# Designing a minibinder for an archaeal Hsp20 protein

The target is an archaeal member of the Hsp20/alpha crystallin family of small heat shock proteins. The site covers neighbouring beta strands and their adjoining loops.

Target sequence: MARMKDYYVIPEHHIFLSDDRTELVFEQHLPDVRREQMSVEVLEQSICLEFQPEDGVPLSRCYGLPYDVVPSESRGSFSDGRLEVRAKLKEPLGLGKRLDLIQ

Starting minibinder, 83 residues: SNLEKIIKLLNEMQFNIYKDEDGEQEIVDIPLNVGGEEKKVKILKEKLDEFIRKAKELAKKIDDYDELFKAAYELAKSFEIKQ

Here is the predicted structure of the unmutated complex.
Amino acid sequence: MARMKDYYVIPEHHIFLSDDRTELVFEQHLPDVRREQMSVEVLEQSICLEFQPEDGVPLSRCYGLPYDVVPSESRGSFSDGRLEVRAKLKEPLGLGKRLDLIQ
Amino acid sequence: SNLEKIIKLLNEMQFNIYKDEDGEQEIVDIPLNVGGEEKKVKILKEKLDEFIRKAKELAKKIDDYDELFKAAYELAKSFEIKQ
Repeated sequence: MARMKDYYVIPEHHIFLSDDRTELVFEQHLPDVRREQMSVEVLEQSICLEFQPEDGVPLSRCYGLPYDVVPSESRGSFSDGRLEVRAKLKEPLGLGKRLDLIQ
Repeated sequence: SNLEKIIKLLNEMQFNIYKDEDGEQEIVDIPLNVGGEEKKVKILKEKLDEFIRKAKELAKKIDDYDELFKAAYELAKSFEIKQ
């Protein structure tokens, strides 16, 4: 009989722009994590998470951001195991050219 | 495009953080694939944002991905924790 260990697999995250392209949106699914067991830090170039799953060890991970953001103008929410962070772009794309990921 | 290069670079570098033996400093492993070889450089977490900012500037200047990842590795080495 094979022994099984329970591992916490960090689900995929998504980074995209708000519809008006003024904010970066970071989404991360964190099942089995309660709001009080998580902290989020927004920096100009990164978002860093610290969290502890209910039956697991503390975990930490940082993500580099493709756009620079303004940390003091960010906000987050955590509901139904989904973290959403919205951070204002330091240089809103409305002042520049629209990016096409295929170009 | 510069955005595409930046995204490719960042997708290769998801950063695990941990504390040193004394629990006094947070350390980040910077994983980079250079010439088919996986390399890892340890830097202080407090330097991570500066590293990312400079890596994005490299992505704007270097068109070749192999050269970009090599340059990012040399950049990471300049931040490397000294023994």

All structures and binding effects here come from computation, not experiment. Each variant is built on and compared with the current lead, initially the starting design. Edits are always in the binder, and target residues are labelled as such.

## Helix 2 and the strand pairing

R53Q and K56Y both alter helix 2. R53 rests against target Q45, while K56 hydrogen-bonds to target Q45 and the L65 backbone and forms a salt bridge with target D68. This sequence is predicted to bind far more loosely. No reliable pose emerges. Losing the lysine's polar network is a plausible cause, though R53Q may contribute.

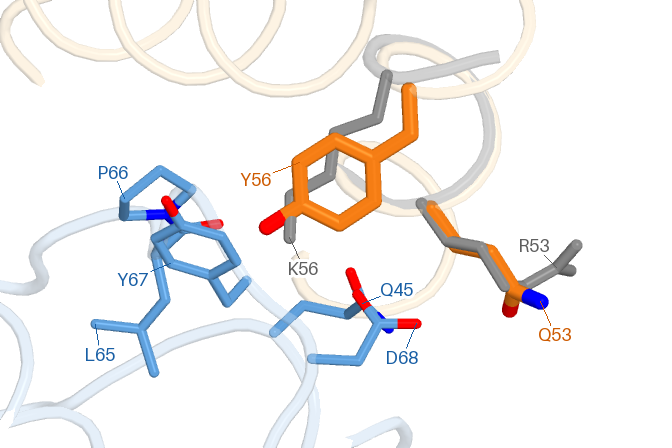
K56Y and R53Q overlaid on the earlier pose near target Q45, L65 and D68, with old side chains gray, new ones orange and target residues blue. Here and below, any dashes link polar atoms that lie close in one sampled model; the discussion ignores those that don't recur across predictions.

Next come F15L and D22N. F15, on strand 1, pairs backbone to backbone with target C62 and packs against it; loop residue D22 has no stable target contact. With these edits, predicted binding improves, and the variant becomes the current lead. L15 keeps the same contacts and N22 gains none, so a smaller aliphatic side chain may fit better at 15.

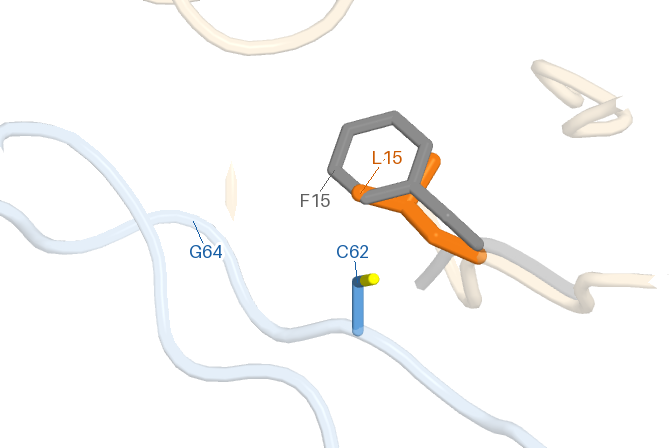
F15L beside target C62 and G64.

L15K and L48G replace leucines on strand 1 and helix 2 that both lie against target C62. Modelled with the target, this variant is a far weaker binder, with no dependable placement. Adding a charge while deleting a side chain probably spoils a shared hydrophobic patch.

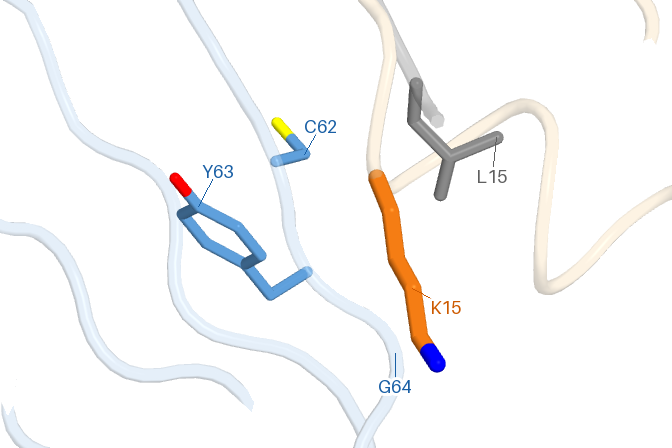
L15K beside target C62, Y63 and G64.

Q14F changes a loop residue hydrogen-bonded to target R61, and L48K changes the helix 2 leucine against target C62. The computed call is a large loss. F14 loses the hydrogen bond and only grazes target C62, while K48 still packs there, perhaps at the cost of partly burying a charge.

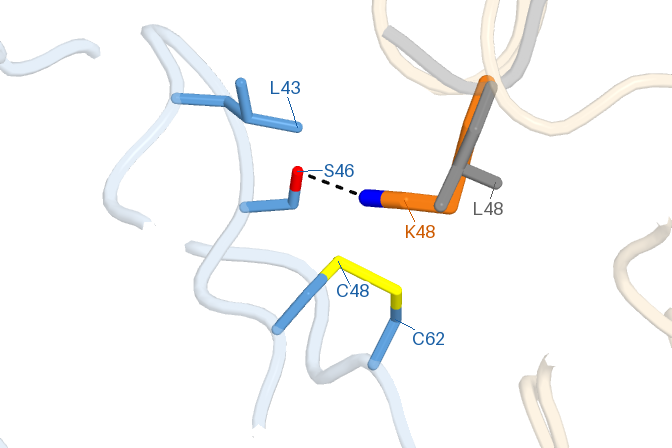
L48K among target L43, S46, C48 and C62.

I7E alters a helix 1 residue that brushes target P66, and L15I alters the strand partner of target C62. Predicted binding is enhanced, and both edits join the current lead. E7 and I15 keep their predecessors' contacts. Elsewhere, binder I17 gains a backbone hydrogen bond to target S60 and binder I52 reaches target G64, although binder Q14 loses its hydrogen bond to target R61. Beta-branched isoleucine favors strand geometry and may steady the pairing, but its effect is not isolated.

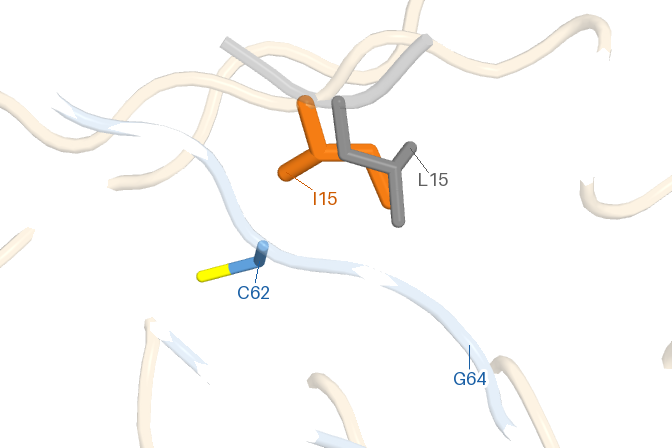
L15I beside target C62 and G64.

I15L returns leucine to the position against target C62, alongside K70Y on helix 3, where K70 makes no lasting target contact. According to the prediction, the binder gets worse at holding the target. Y70 stays uninvolved and L15 still pairs, but binder Q14, I17 and I52 lose contacts with target R61, S60 and G64, respectively. Position 15 may influence how its neighbours sit.

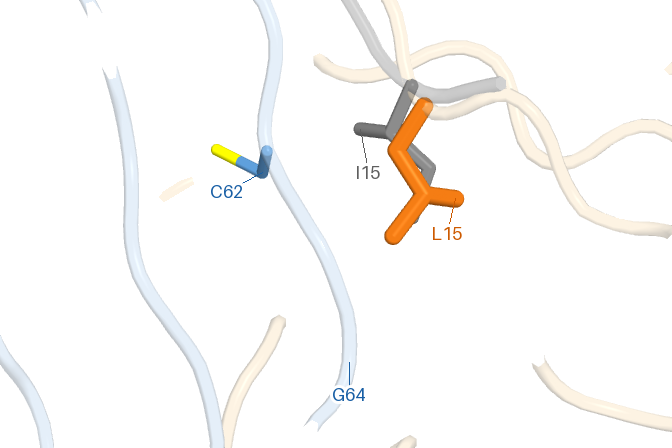
I15L beside target C62 and G64.

I15L now comes with V28I on strand 2; of the old residues, only I15 steadily touches the target, at C62. This sequence is expected to bind much more loosely. L15 keeps the pairing and I28 skims target C62. That fits a preference for isoleucine at 15, but the contacts don't explain the size of the drop.

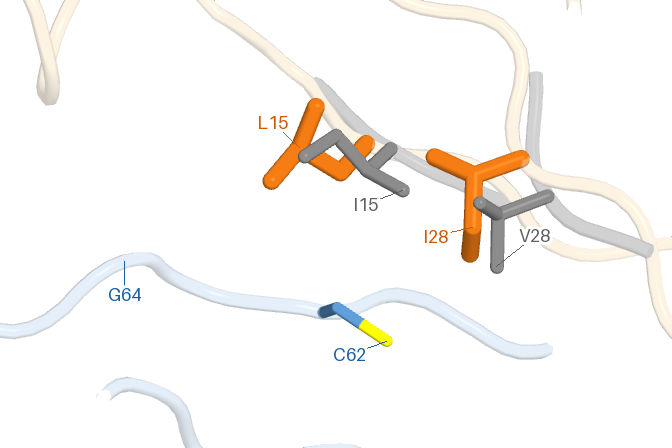
I15L and V28I near target C62 and G64.

## Helix 1 and the strand surface

L10I changes a helix 1 residue lying across target G64, L65 and P66, while E26K reverses a strand 2 charge close to target E50. With this pair, modelled binding weakens sharply. K26 forms a salt bridge with target E50, but I10 reaches only target G64, which binder I52 no longer packs against. The lost packing may outweigh the new charge pair.

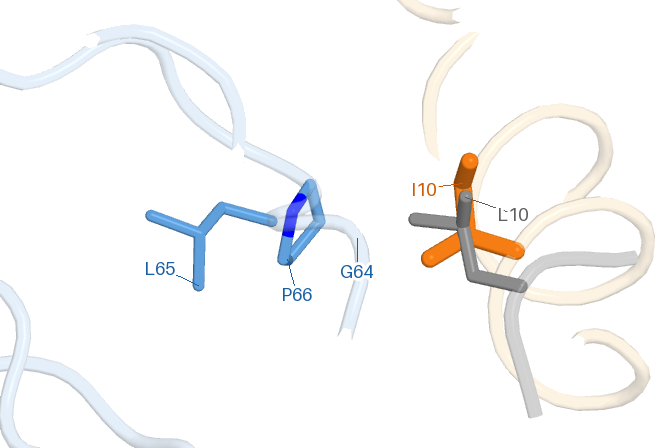
L10I beside target G64, L65 and P66.

I17V and L48V each shorten a side chain. I17, on strand 1, covers target C48, E50, S60 and C62, and L48 touches target C62. In the model, this variant binds about as well, and the current lead stays. V17 pairs with the target S60 backbone and packs against target S60 and R61, while V48 scarcely reaches target C62. Binder K45 trades its salt bridge with target E41 for packing on target C62. Gains and losses may cancel.

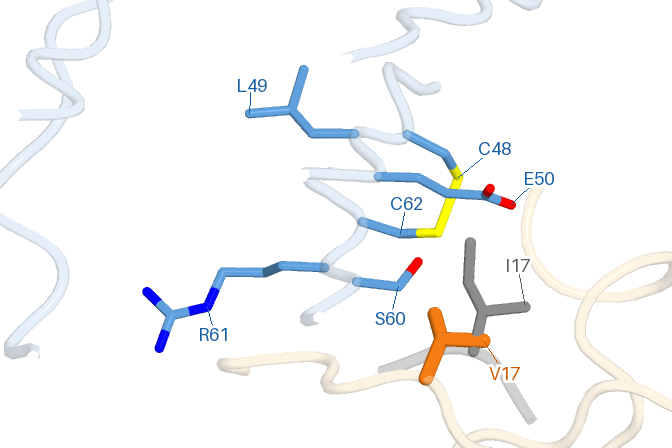
I17V among target C48, E50, S60, R61 and C62.

L10M and I15L change the residues against target G64 to P66 and target C62, respectively. The predicted result is a large loss. M10 misses target P66, and although L15 still pairs, binder Q14, I17 and I52 again shed contacts. Leucine's shape seems to suit position 10, but I15L could account for much of this.

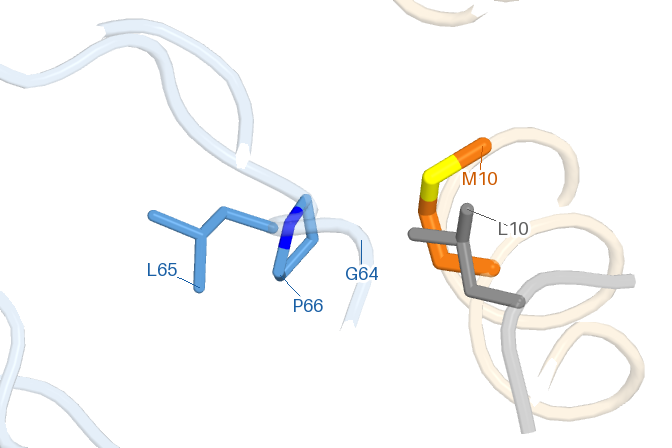
L10M beside target G64, L65 and P66.

I17P replaces the isoleucine spanning target C48, E50, S60 and C62, and I52T replaces a helix 2 residue against target Q45 and G64. Computed binding is greatly diminished. P17 gives up target C48 and E50, T52 keeps only target Q45, and binder D49 sits near the like charge of target E44. Proline probably strains the strand, and threonine offers less hydrophobic surface.

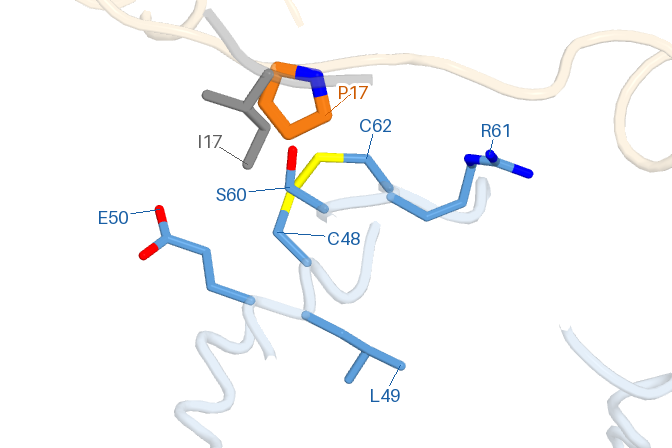
I17P among target C48, E50, S60, R61 and C62.

## The target's loops and neighbouring strands

E26N removes the negative charge near target E50. It comes with D49Y on helix 2, where D49 packs against target L43 and Q45 and hydrogen-bonds to target S46 and the E44 and Q45 backbone. The prediction makes this binder far worse at holding the target, with no convincing pose. A bulky tyrosine is unlikely to reproduce the compact carboxylate's hold on that turn.

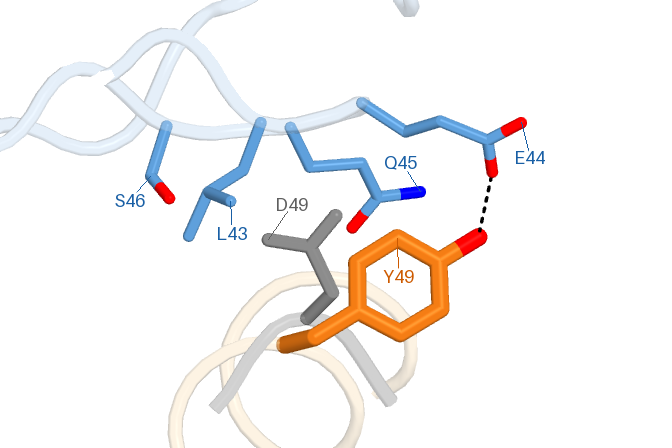
D49Y beside target L43, E44, Q45 and S46.

I6F and I17F add aromatic rings where I6, on helix 1, meets target P66 and I17 covers target C48, E50, S60 and C62. This sequence is predicted to bind more loosely. F6 keeps its contact and F17 adds target L49 and R61, but binder D49, I52 and K56 each lose an interaction. The extra bulk may nudge helix 2 out of place.

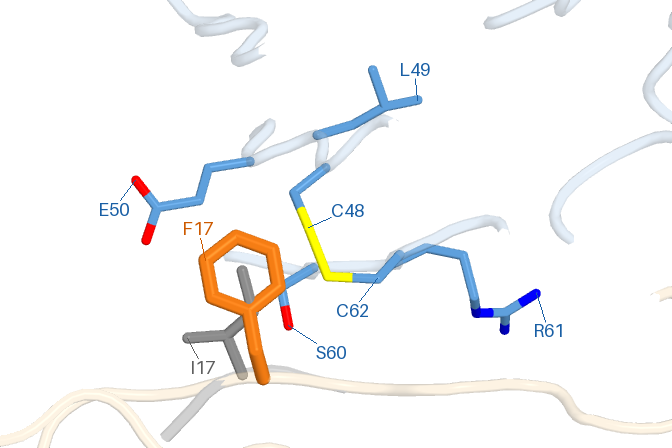
I17F among target C48 to E50 and S60 to C62.

Q14Y changes the residue resting on target R61, and K45A removes a helix 2 lysine that bridges to target E41 and packs against target C48. With these edits, computed binding falls steeply, and no trustworthy pose is found. The missing salt bridge is a reasonable suspect, although both variants with an aromatic at 14 fare badly.

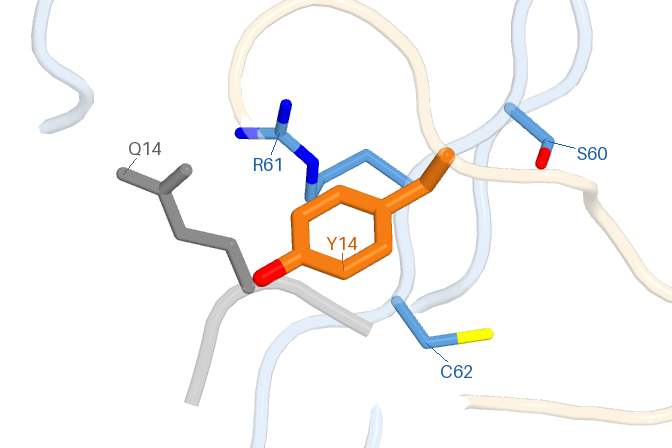
Q14Y overlaid on the earlier pose near target S60, R61 and C62.

L10Q and L48M replace the leucines against target G64 to P66 and target C62, respectively. As modelled, the variant is a much weaker binder. M48 retains its contact. Q10 touches target G64 and hydrogen-bonds to the target L65 backbone but, like isoleucine and methionine here, misses target P66. A polar bond apparently cannot replace leucine's coverage.

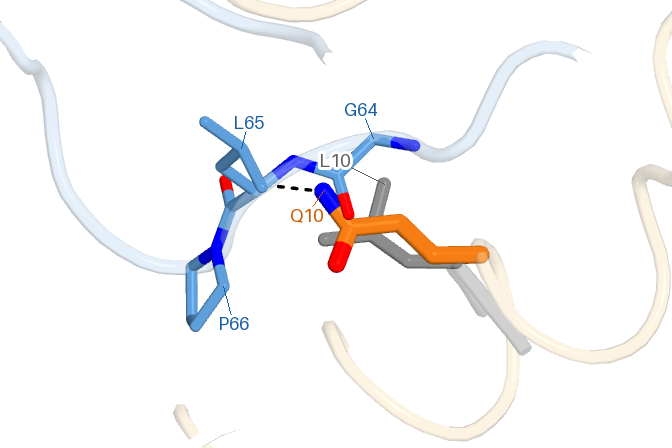
L10Q beside target G64, L65 and P66.

L3F and E7D sit early in helix 1, where both old residues brush target P66 and L3 also grazes target Y67. The computed call is a loss. F3 packs against target Y67, D7 has no stable contact, and binder N11 gains a hydrogen bond to target H13. The contacts don't explain the result; aspartate's low helix propensity might.

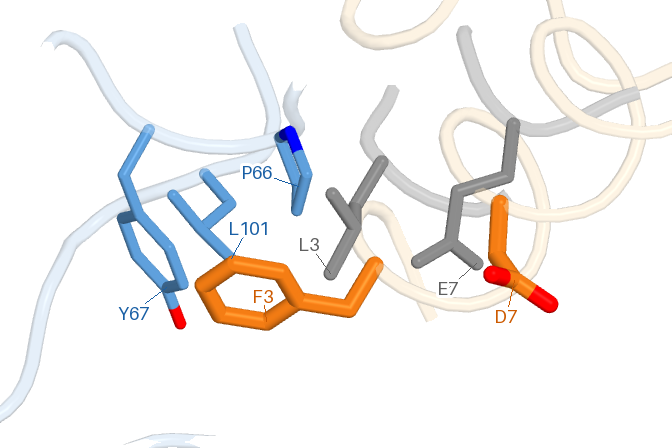
L3F and E7D near target P66, Y67 and L101.

E26K reverses the charge near target E50, and K56D reverses that of the lysine engaging target Q45, L65 and D68. Predicted binding is severely diminished, and the binder's placement is uncertain. D56 would be short for those hydrogen bonds and would probably repel target D68, though E26K may share the cost.

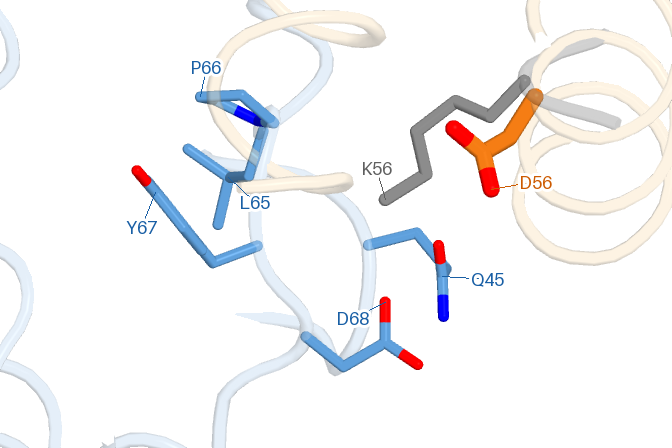
K56D overlaid on the earlier pose near target Q45, L65 and D68.

K45N and R53H alter helix 2, where K45 meets target E41 and C48 and R53 leans on target Q45. According to the prediction, the binder becomes much worse at holding the target. No reliable pose results, plausibly because the shorter, largely neutral replacements give up both reach and charge.

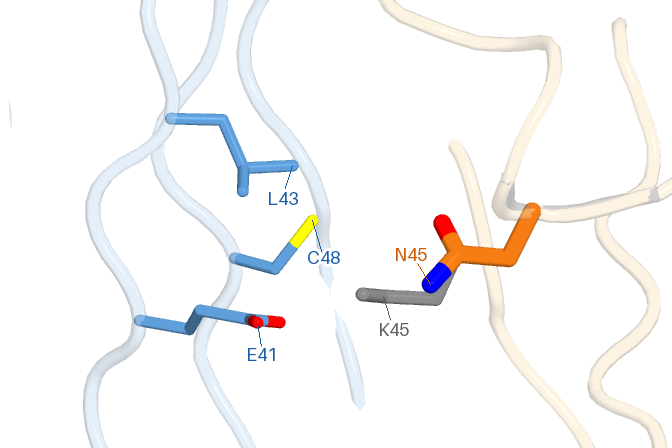
K45N overlaid on the earlier pose near target E41, L43 and C48.

## The whole interface

The best design overall is the I7E and L15I variant, which differs from the start by I7E, F15I and D22N and is predicted to bind far better.

Final sequence: SNLEKIEKLLNEMQINIYKDENGEQEIVDIPLNVGGEEKKVKILKEKLDEFIRKAKELAKKIDDYDELFKAAYELAKSFEIKQ

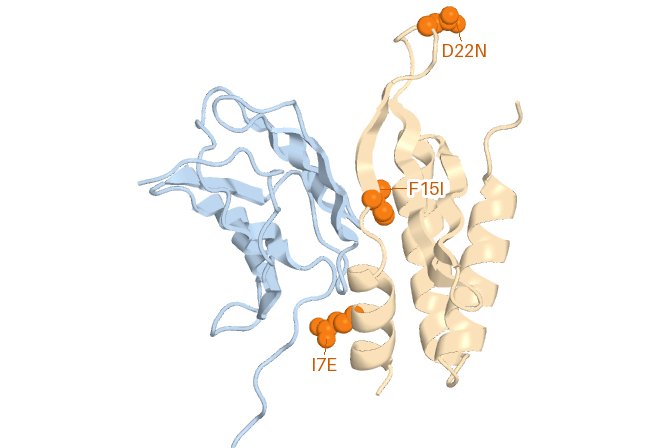
The final complex, with the target pale blue, the binder pale orange, and the side chains from I7E, F15I and D22N as orange spheres.

Because every variant combines edits, preferences at single positions are inferences. The predictions favor a binder strand paired with target C62 and hydrogen-bonded to target S60, with isoleucine at 15 and a beta-branched residue at 17. Around it they favor aliphatic packing: binder I6 and L10 along target G64 to P66, binder L48 against target C62, and binder I52 against target Q45 and G64. Valines at 17 and 48 are tolerated together.

On the polar side, they favor keeping binder D49 at the turn formed by target E44 to S46, lysines at 45 and 56 for target E41 and D68, and binder Q14 and R53 against target R61 and Q45. They disfavor charge in the hydrophobic patch at 15 and 48, proline in the strand, added aromatic bulk, and giving up established packing for a new polar contact.